Nanobody Edits Against the Signal Recognition Particle 19 kDa Protein of an Archaeon

Target, signal recognition particle 19 kDa protein from Candidatus Bathyarchaeota archaeon (possibly one domain of it): MRRRDEIVLWPAYFDLTKTRSQGRRVPKKLAKANPSVDDIAKALQSLNVPHRIVPDAAYPRIPYERKGMILVKKVMPKNKFIKEVAAKIESSRSISGARKT
Starting binder, a nanobody: QVQLQESGGGLVQAGGSLRLSCAASGRTSSIYLMGWFRQAPGTEREFVAAIIWRGGSTYYADSVKGRFTISIDKAKNTVYLQMNSLKPEDTAVYYCAAVVRTGPDDYYVYWGQGTQVTVSS

This is the structural model for those sequences.
Amino acid sequence: MRRRDEIVLWPAYFDLTKTRSQGRRVPKKLAKANPSVDDIAKALQSLNVPHRIVPDAAYPRIPYERKGMILVKKVMPKNKFIKEVAAKIESSRSISGARKT
Amino acid sequence: QVQLQESGGGLVQAGGSLRLSCAASGRTSSIYLMGWFRQAPGTEREFVAAIIWRGGSTYYADSVKGRFTISIDKAKNTVYLQMNSLKPEDTAVYYCAAVVRTGPDDYYVYWGQGTQVTVSS
């Protein structure tokens, strides 16, 4: 009855500090060092994509890191979707400005 | 495919307790995680709690830590949410979710129909 059109995105997909075997799914040019679920959520909000955060969930390939996961509506093929999200994270970094404190 | 059936919702006074259940059926061997989300009218569906199926690690939203406990019974393919010290702001429809591994690094999400929890003052 309910559509099952939601998939999981992991922060490691977008992480410059990870190898592809560790879960990075974008070229390093599109990656960000230590991306958070909030960074991904902001990109999804700007793309108008429904999503939900599960904070502190451990990515199975890196079980000692608890960076969370995002449940997201699949709006296009997953690999293309991941690249679109990555591009949005990168473009919004220049606007953010918050880096410490 | 995985089907989810919630139960245990209802009306309770503030300070009271309820236990929600969610039974999973179908291809349940690939379940990675089960959890609970809730949605009050006019709000977005928010995370409540989750448990990793094999390892039993638990995750909670800050708003429910110390009051809610998630647990599983693997023999019944069932997840439970024990809700203690309930507050009016806990009033919502509670949705069960299952995150199912469909490939080496591919996970799909299945949702239940929801069960109403109403906490009166």
């Amino acid at each position: 009855m309910r559509r099952r059109d939601e998939i999981v995105l992991w922060p490691a997909y977008f992480d410059l500090t990870k190898t592809r075997s560790q879960g990075r799914r974008v070229p390093k040019k599109l990656a960000k060092a230590n991306p958070s679920v909030d960074d991904i959520a902001k990109a999804l909000q700007s793309l108008n994509v429904p999503h939900r955060i599960v904070p502190d969930a451990a990515y199975p390939r890196i079980p000692y890191e608890r960076k969370g996961m995002i449940l997201v509506k699949k709006v296009m093929p997953k690999n293309k979707f991941i690249k679109e999200v990555a591009a949005k994270i990168e473009s919004s970094r220049s606007i953010s400005g918050a880096r410490k404190t | 495919q995985v089907q989810l059936q919630e139960s245990g919702g209802g009306l309770v006074q503030a300070g009271g307790s309820l236990r929600l259940s969610c039974a999973a059926s179908g291809r349940t061997s690939s379940i990675y995680l089960m959890g609970w989300f809730r949605q009050a009218p006019g709000t977005e569906r928010e995370f409540v709690a989750a448990i990793i199926w094999r390892g039993g690690s638990t995750y909670y939203a800050d708003s429910v830590k110390g009051r809610f406990t998630i647990s599983i019974d693997k023999a019944k393919n069932t997840v439970y949410l024990q809700m203690n010290s309930l507050k009016p702001e806990d009033t919502a429809v509670y949705y069960c979710a299952a995150v199912v591994r469909t490939g080496p690094d591919d996970y799909y999400v299945y949702w239940g129909q929801g069960t109403q929890v109403t906490v009166s003052s």

Each structure here is computed, and each reported effect rests on how a structure prediction model scores the interface; nothing is measured. Numbering is sequential along each chain, not an antibody scheme.

The site on the target combines strand residues (Glu6, Ile7, Val8, Arg52, Val54, Met69, Leu71) with loops rich in arginine, and Tyr13 and Lys78 lie on nearby helices. In the starting model, the binder's CDR3 does much of the work. Its Tyr107 and Val109 form backbone-to-backbone hydrogen bonds with target Val8 and Glu6, while its Asp105 and Asp106 face target Arg25 and Lys78. CDR1, CDR2 and several framework residues fill in around them. The starting binder is the first current lead, and each variant is compared with the lead of its moment.

1. Binder Tyr107 sits in CDR3. What does p.Tyr107Val do to the current lead? Result: computed binding goes down sharply, and the lead stays as it is. Tyr107 pairs through its backbone with target Val8 and lies against Val8 and Trp10. The variant has no reliably placed interface, so its new contacts cannot be read. Valine is much smaller than tyrosine, and probably covers less of this surface.

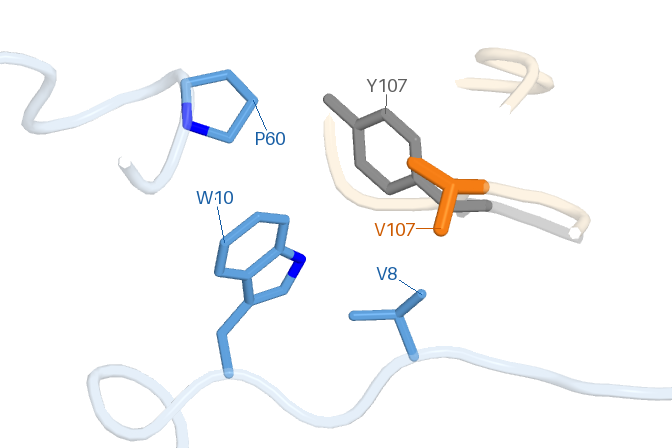
Close-up of p.Tyr107Val, with the old side chain gray, the new one orange, and target residues Val8, Trp10 and Pro60 blue. Here and below, any dashes link polar atoms that lie close in one sampled model; the description keeps to bonds found in a majority of the models.

2. What follows from joining p.Tyr59Asn in CDR2 with p.Val109Gln in CDR3? Result: predicted binding is strongly reduced, so neither edit is kept. In the lead, binder Tyr59 contacts target Asp56, Ala57 and Arg66, and its side chain hydrogen-bonds to the backbone of Ala58. Val109 pairs with Glu6 through the backbone and rests on Glu6 and Leu71. The model cannot place the variant with confidence. Both edits replace a side chain suited to packing with a polar amide, which may be costly, but the pair does not show which one matters more.

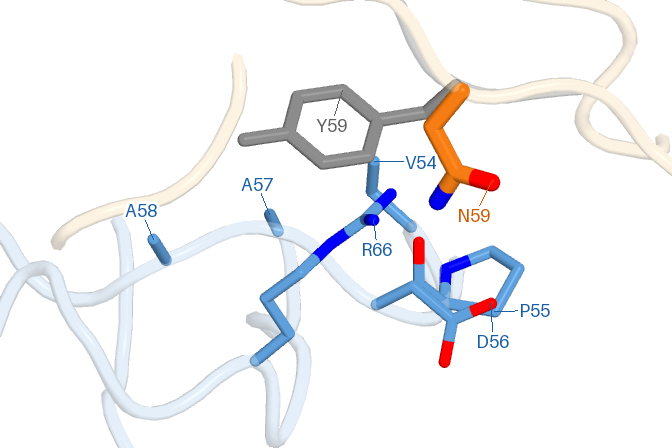
Close-up of p.Tyr59Asn, the variant laid onto the earlier design's pose, with target residues Val54, Pro55, Asp56, Ala57, Ala58 and Arg66.

3. Can p.Tyr32Leu in CDR1 and p.Tyr108Phe in CDR3, made together, change the outcome? Result: predicted binding is essentially unchanged, and the lead is retained without them. Leu32 still packs against target Trp10 and Pro60 but loses the side-chain hydrogen bond to the backbone of Ala58. Phe108 gives up a hydrogen bond to Lys74 and lies against Asp5 and Ile7. Elsewhere, binder Arg45 gains a backbone hydrogen bond to Arg52, while Tyr110 loses its contact with Arg4. The gains and losses may roughly cancel.

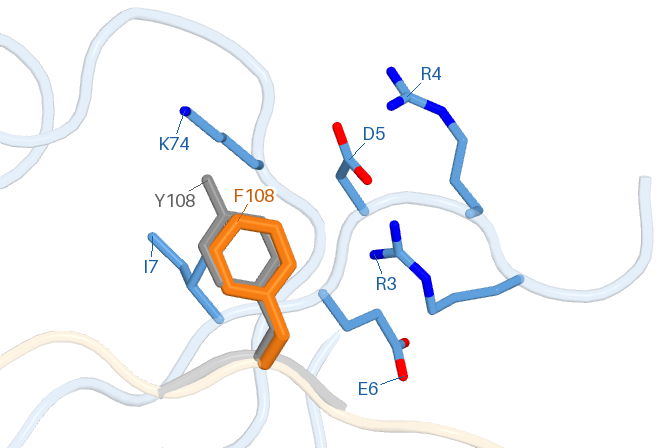
Close-up of p.Tyr108Phe, with target residues Arg3, Arg4, Asp5, Glu6, Ile7 and Lys74.

4. Binder Tyr59 in CDR2 is now edited alone. How does p.Tyr59Asp fare? Result: there is a large fall in computed binding, and the lead keeps its tyrosine. That tyrosine packs on target Asp56, Ala57 and Arg66 and hydrogen-bonds to the backbone of Ala58. With aspartate, no dependable pose emerges. An acid might seem suited to Arg66, but it is small and also close to the acidic Asp56, so it probably cannot replace the tyrosine's broad contact.

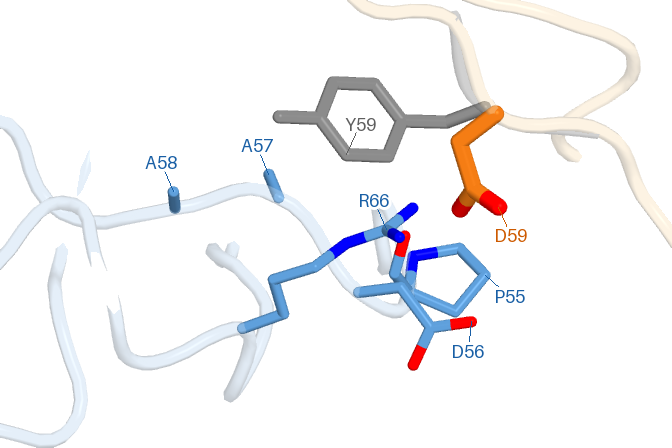
Close-up of p.Tyr59Asp, the variant laid onto the earlier design's pose, with target residues Pro55, Asp56, Ala57, Ala58 and Arg66.

5. What does a new negative charge in CDR1 do, through p.Ser29Asp? Result: predicted binding is about unchanged, and the edit is not carried forward. Ser29 has no steady contact with the target, and neither does Asp29. The likely reason is simply that the position lies too far from the target for its side chain to matter much.

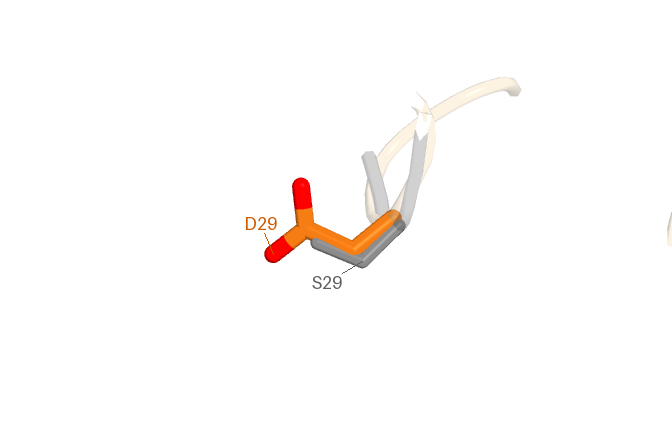
Close-up of p.Ser29Asp, where no target residue is close enough to be drawn.

6. Binder position 108, in CDR3, is next. What is the effect of p.Tyr108Asp? Result: predicted binding is greatly improved, and this variant becomes the current lead. Tyr108 packs on target Ile7 and hydrogen-bonds to Lys74, whereas Asp108 makes only marginal contact with Glu6 and Ile7. Neighboring Asp105 also loses its salt bridge with Arg25 and a backbone hydrogen bond to Lys78. The listed contacts therefore do not explain the gain. One tentative reading is that a less bulky side chain suits this spot.

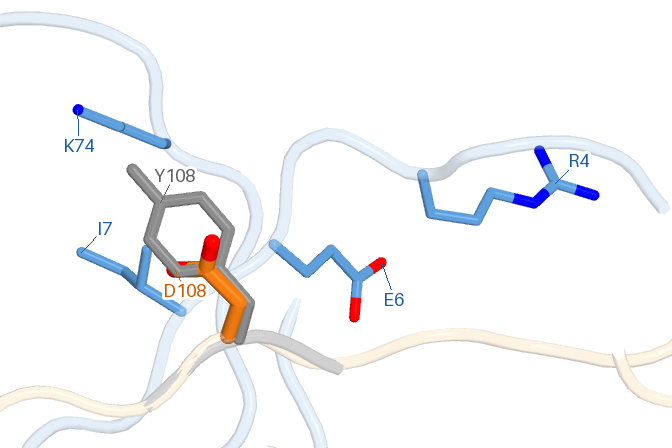
Close-up of p.Tyr108Asp, with target residues Arg4, Glu6, Ile7 and Lys74.

7. Does binder position 106 in CDR3 need its charge, or will the similarly sized amide of p.Asp106Asn do? Result: computed binding goes down by a large margin, so Asp106 stays. The aspartate forms salt bridges with target Arg25 and Lys78; the asparagine keeps only a hydrogen bond to Lys78. Asp105 gains a salt bridge with Arg25, and binder Phe37 loses its packing on Val54. Since the two side chains are so alike in size, the missing negative charge is the likeliest cause.

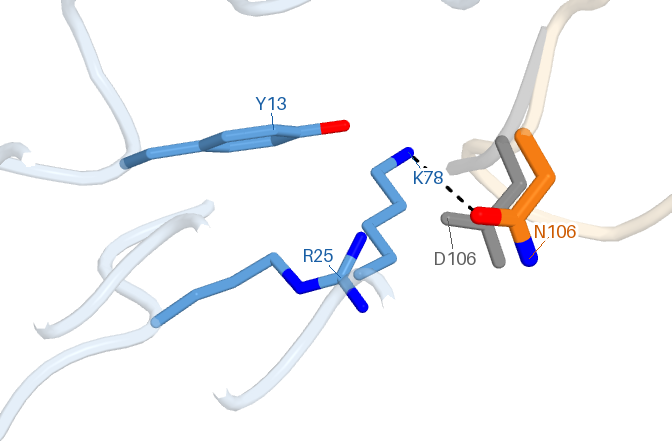
Close-up of p.Asp106Asn, with target residues Tyr13, Arg25 and Lys78.

8. What happens when two CDR3 acids are replaced at once, by p.Asp105Tyr and p.Asp108His? Result: predicted binding is strongly reduced, and both acids remain in the lead. Asp105 forms backbone hydrogen bonds to target Tyr13 and Arg25, another hydrogen bond to Tyr59, and packing contacts with Tyr13, Tyr59 and Arg61. Asp108 only grazes Glu6 and Ile7. The variant's pose is too uncertain to compare. Losing two negative charges beside a basic surface may hurt, though the shares of the two edits cannot be separated.

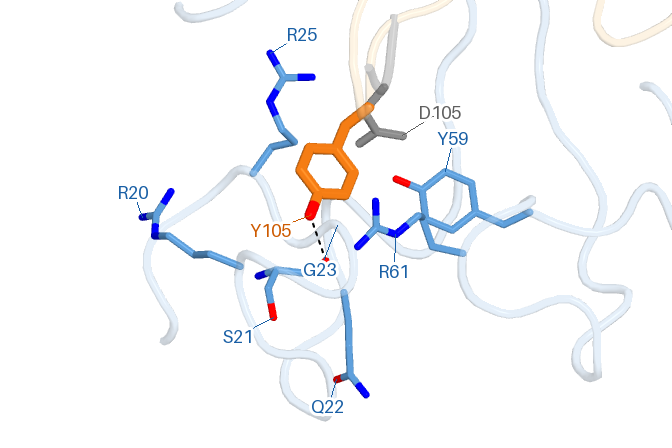
Close-up of p.Asp105Tyr, with target residues Arg20, Ser21, Gln22, Gly23, Arg25, Tyr59 and Arg61.

9. If binder Asp105 alone becomes greasy, through p.Asp105Ile, what is the outcome? Result: a steep drop in predicted binding, with the lead unaltered. Ile105 keeps the backbone hydrogen bond to target Tyr13 and packs on Tyr13, Gly23, Arg25 and Arg61. It loses the backbone hydrogen bond to Arg25 and the hydrogen bond to Tyr59. Binder Val99 gains packing on Val8. More packing does not compensate here, probably because isoleucine offers neither charge nor polarity to this arginine-rich region.

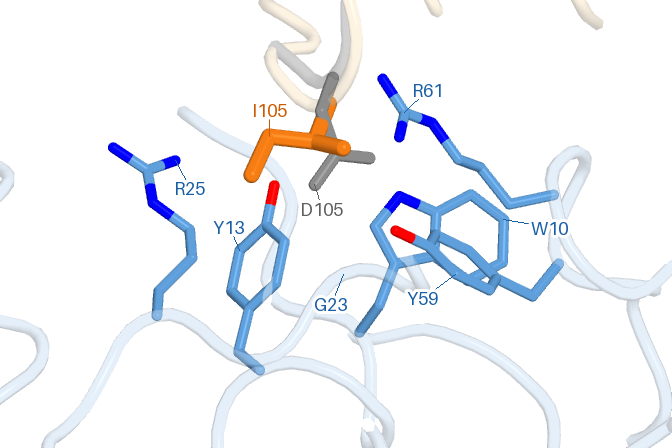
Close-up of p.Asp105Ile, with target residues Trp10, Tyr13, Gly23, Arg25, Tyr59 and Arg61.

10. Would a smaller greasy side chain serve better at the same CDR3 position, as in p.Asp105Val? Result: computed binding again goes down heavily, and Asp105 is retained. Of the aspartate's contacts, only the backbone hydrogen bond to target Tyr13 remains. The whole pose also shifts, so the contacts cannot be matched one to one. As with isoleucine, the loss of a polar, charged side chain is a reasonable explanation.

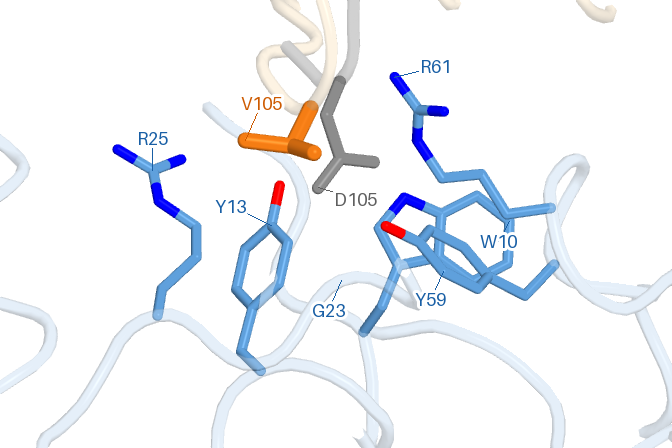
Close-up of p.Asp105Val, with target residues Trp10, Tyr13, Gly23, Arg25, Tyr59 and Arg61.

11. Can a large aromatic ring replace the acid at CDR3 position 106, through p.Asp106Trp? Result: predicted binding is reduced by a wide margin, so the edit is dropped. Trp106 packs on target Tyr13, Lys78 and Ile82, but both salt bridges, with Arg25 and Lys78, disappear. The pose shifts, and Asp105 loses its backbone hydrogen bond to Arg25. The new packing apparently does not make up for the lost charge pairing.

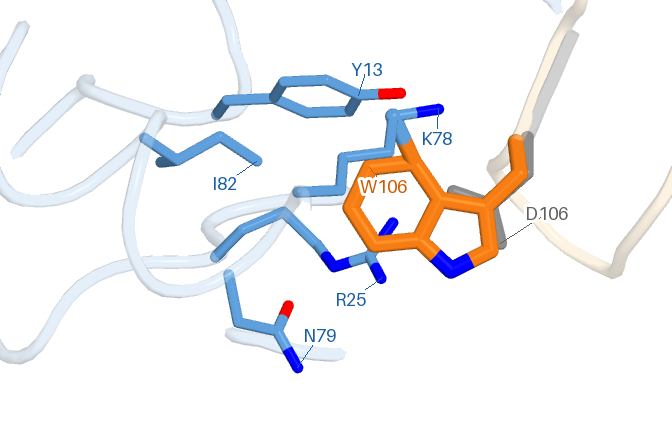
Close-up of p.Asp106Trp, with target residues Tyr13, Arg25, Lys78, Asn79 and Ile82.

12. What if position 106 receives a longer neutral amide, p.Asp106Gln? Result: computed binding falls a long way, and the lead is unchanged in sequence. The lead's aspartate bridges target Arg25 and Lys78, but the variant yields no trustworthy arrangement from which to read replacements. Glutamine is polar yet uncharged, so it cannot form those salt bridges, which probably contributes to the loss.

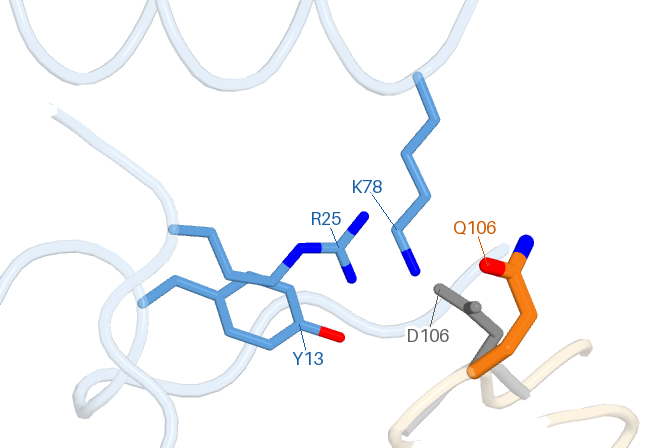
Close-up of p.Asp106Gln, with target residues Tyr13, Arg25 and Lys78.

13. Is a long, flexible, greasy side chain enough at CDR3 position 107, as in p.Tyr107Met? Result: predicted binding is plainly reduced, and Tyr107 stays. Met107 keeps the backbone pairing with target Val8 and the packing on Val8 and Trp10, but loses Pro60. Asp105 exchanges its backbone hydrogen bond to Arg25 for one to Trp10 and gains salt bridges with Arg25 and Arg61; binder Phe37 loses Val54. Methionine lacks an aromatic ring, which may weaken its fit against Trp10 and Pro60.

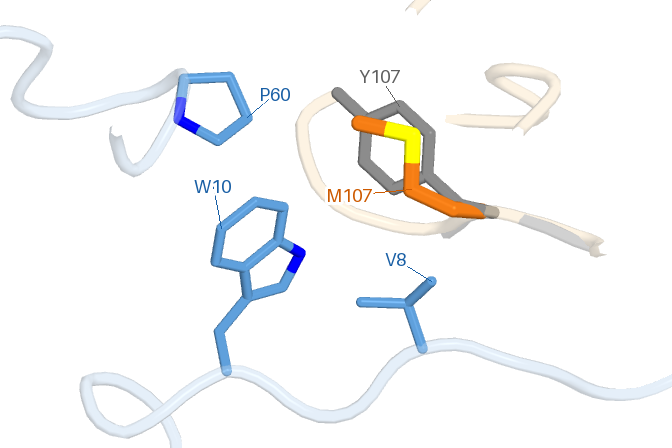
Close-up of p.Tyr107Met, with target residues Val8, Trp10 and Pro60.

14. How does the lead respond to p.Tyr107Lys and p.Val109Ala together in CDR3? Result: there is a large loss of predicted binding, and neither edit is adopted. Tyr107 pairs with target Val8 and packs on Val8, Trp10 and Pro60; Val109 pairs with Glu6 and packs on Glu6, Ile7 and Leu71. The variant's interface is not confidently modelled. Lysine brings positive charge to a basic surface and alanine trims greasy contact, so either could contribute, but the pair leaves this unresolved.

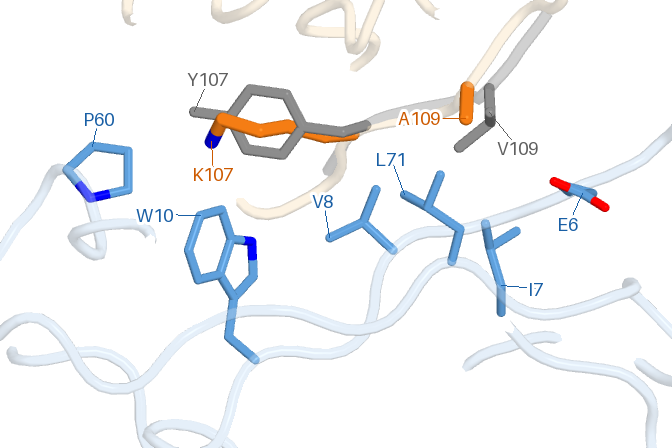
Close-up of p.Tyr107Lys and p.Val109Ala, with target residues Glu6, Ile7, Val8, Trp10, Pro60 and Leu71.

15. What does a small hydroxyl side chain do at CDR3 position 106, in p.Asp106Ser? Result: computed binding goes down greatly, and the aspartate is kept. Its salt bridges with target Arg25 and Lys78 give way to a faint contact with Lys78. Serine is both smaller than aspartate and neutral, so the loss of charge is again a likely factor.

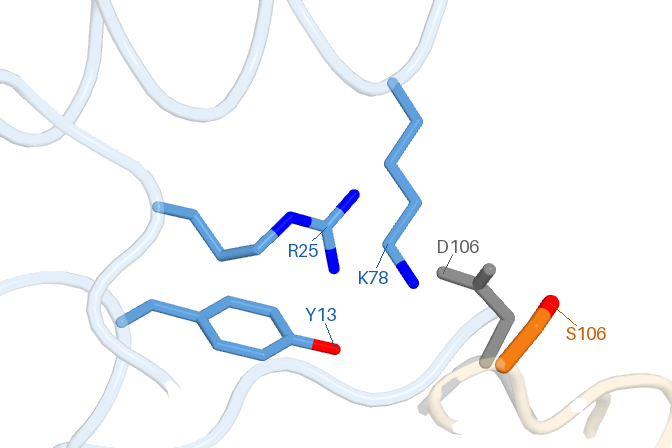
Close-up of p.Asp106Ser, with target residues Tyr13, Arg25 and Lys78.

16. What comes of pairing p.Ile52Glu in CDR2 with p.Tyr110Phe in CDR3? Result: predicted binding is clearly improved, and both edits enter the current lead. Ile52 has no steady target contact, whereas Glu52 forms a salt bridge with target Arg66. Tyr110 also lacks a steady contact in the previous lead, and Phe110 packs on Arg4. The new opposite-charge pair is a plausible source of the gain, but the edits arrive together, so the credit stays shared.

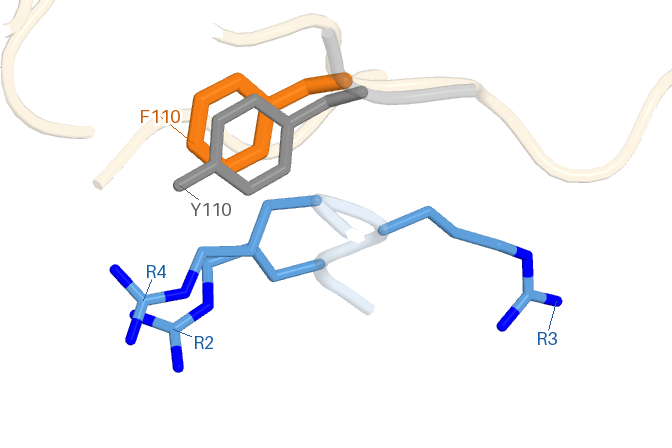
Close-up of p.Tyr110Phe, with target residues Arg2, Arg3 and Arg4.

17. Does the lead depend on its newer CDR3 residues, when p.Asp108Gly and p.Phe110Tyr are made together? Result: predicted binding is roughly unchanged, and the lead keeps Asp108 and Phe110. Gly108 lightly touches target Arg3, Glu6 and Ile7. Tyr110 packs on and hydrogen-bonds to Arg3, where Phe110 packs on Arg4. Asp105 gains packing on Tyr13 and salt bridges with Arg25 and Arg61, while Val109 loses Ile7. These changes may offset one another.

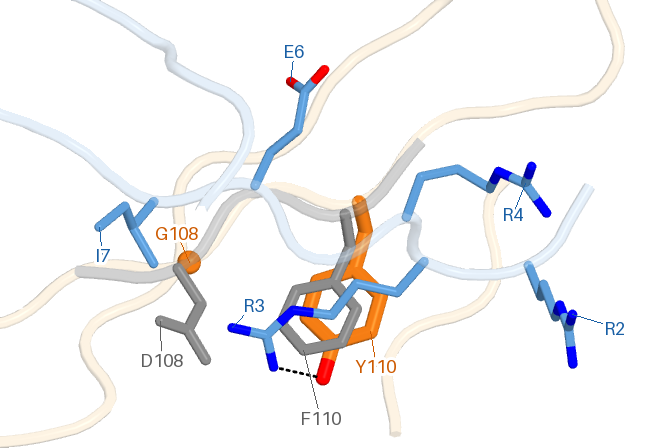
Close-up of p.Phe110Tyr and p.Asp108Gly, with target residues Arg2, Arg3, Arg4, Glu6 and Ile7.

18. What if charge and aromaticity are both preserved but enlarged, with p.Asp106Glu and p.Tyr107Trp in CDR3? Result: computed binding drops severely, so the lead stands. Glu106 retains the salt bridges with target Arg25 and Lys78, and Trp107 still packs on Val8, Trp10 and Pro60. However, the backbone pairing between position 107 and Val8 is lost. Asp105 gains packing on Tyr13 and a salt bridge with Arg25 but loses its backbone hydrogen bond to Tyr13. The added bulk may disturb the fit, though neither edit can be singled out.

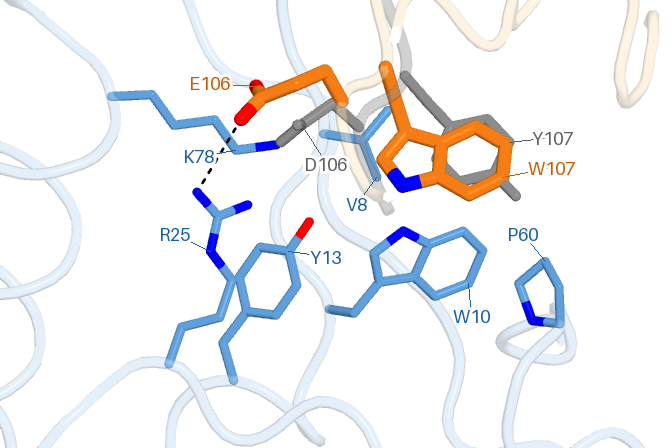
Close-up of p.Tyr107Trp and p.Asp106Glu, with target residues Val8, Trp10, Tyr13, Arg25, Pro60 and Lys78.

19. Can a branched greasy side chain stand in for the tyrosine at CDR3 position 107, through p.Tyr107Leu? Result: predicted binding is much reduced, and the lead holds. Tyr107 pairs with target Val8 and packs on Val8, Trp10 and Pro60. The variant gives no clear pose, so the fate of those contacts is unknown. Leucine is greasy but smaller than tyrosine and not aromatic, which probably makes it a poor substitute.

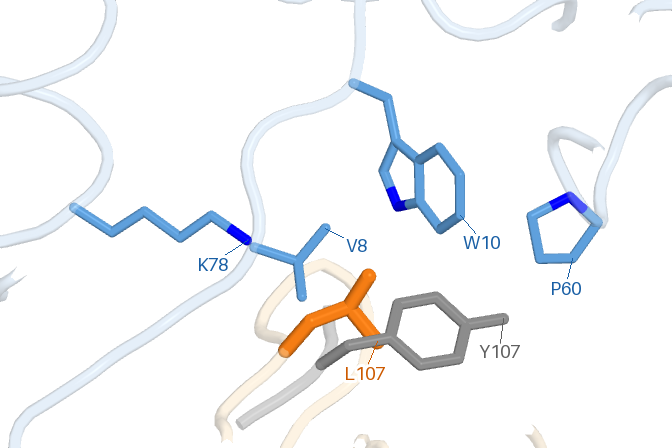
Close-up of p.Tyr107Leu, the variant laid onto the earlier design's pose, with target residues Val8, Trp10, Pro60 and Lys78.

The overall best design is the starting binder with p.Tyr108Asp, p.Ile52Glu and p.Tyr110Phe. Its predicted binding is far better than that of the start, and its modelled interface is confident.

Final binder: QVQLQESGGGLVQAGGSLRLSCAASGRTSSIYLMGWFRQAPGTEREFVAAIEWRGGSTYYADSVKGRFTISIDKAKNTVYLQMNSLKPEDTAVYYCAAVVRTGPDDYDVFWGQGTQVTVSS

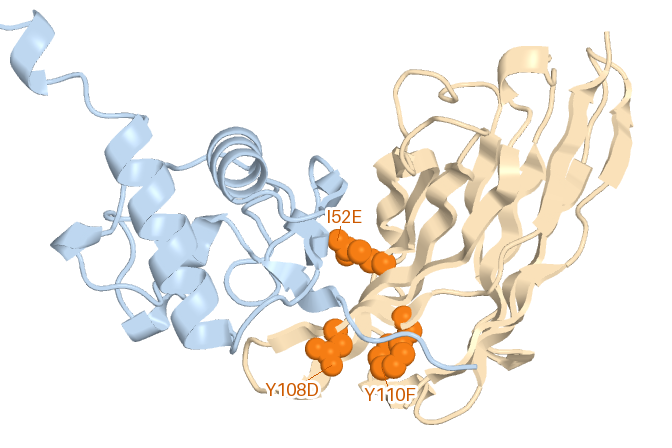
The whole final complex, with the target pale blue, the binder pale orange, and the side chains that differ from the start shown as orange spheres.

What does this target want from a binder? The predictions favor a CDR3 that carries negative charge toward the basic surface. At binder position 106, aspartate facing target Arg25 and Lys78 outperforms asparagine, glutamine, serine and tryptophan; glutamate is tried only beside another edit, so its own merit is open. At position 105, aspartate is favored over isoleucine and valine, even where isoleucine gains packing.

Position 107 favors tyrosine, which packs on target Val8, Trp10 and Pro60 while its backbone pairs with Val8. Valine, leucine and methionine all do worse, methionine less severely. In CDR2, Tyr59 is preferred to aspartate beside target Asp56, Ala57, Ala58 and Arg66.

Position 108 favors aspartate over tyrosine, but the contacts do not say why, and glycine in a paired edit does about as well. Glu52, facing target Arg66, and Phe110, near Arg4, belong to an improved pair whose separate effects are unknown. Val109 makes sensible greasy contacts with Ile7 and Leu71, though it is never tested alone.

The predictions therefore advise against neutralizing Asp105 or Asp106, shrinking Tyr107, or replacing Tyr59 with a small acid. They also caution that more contacts do not guarantee better predicted binding.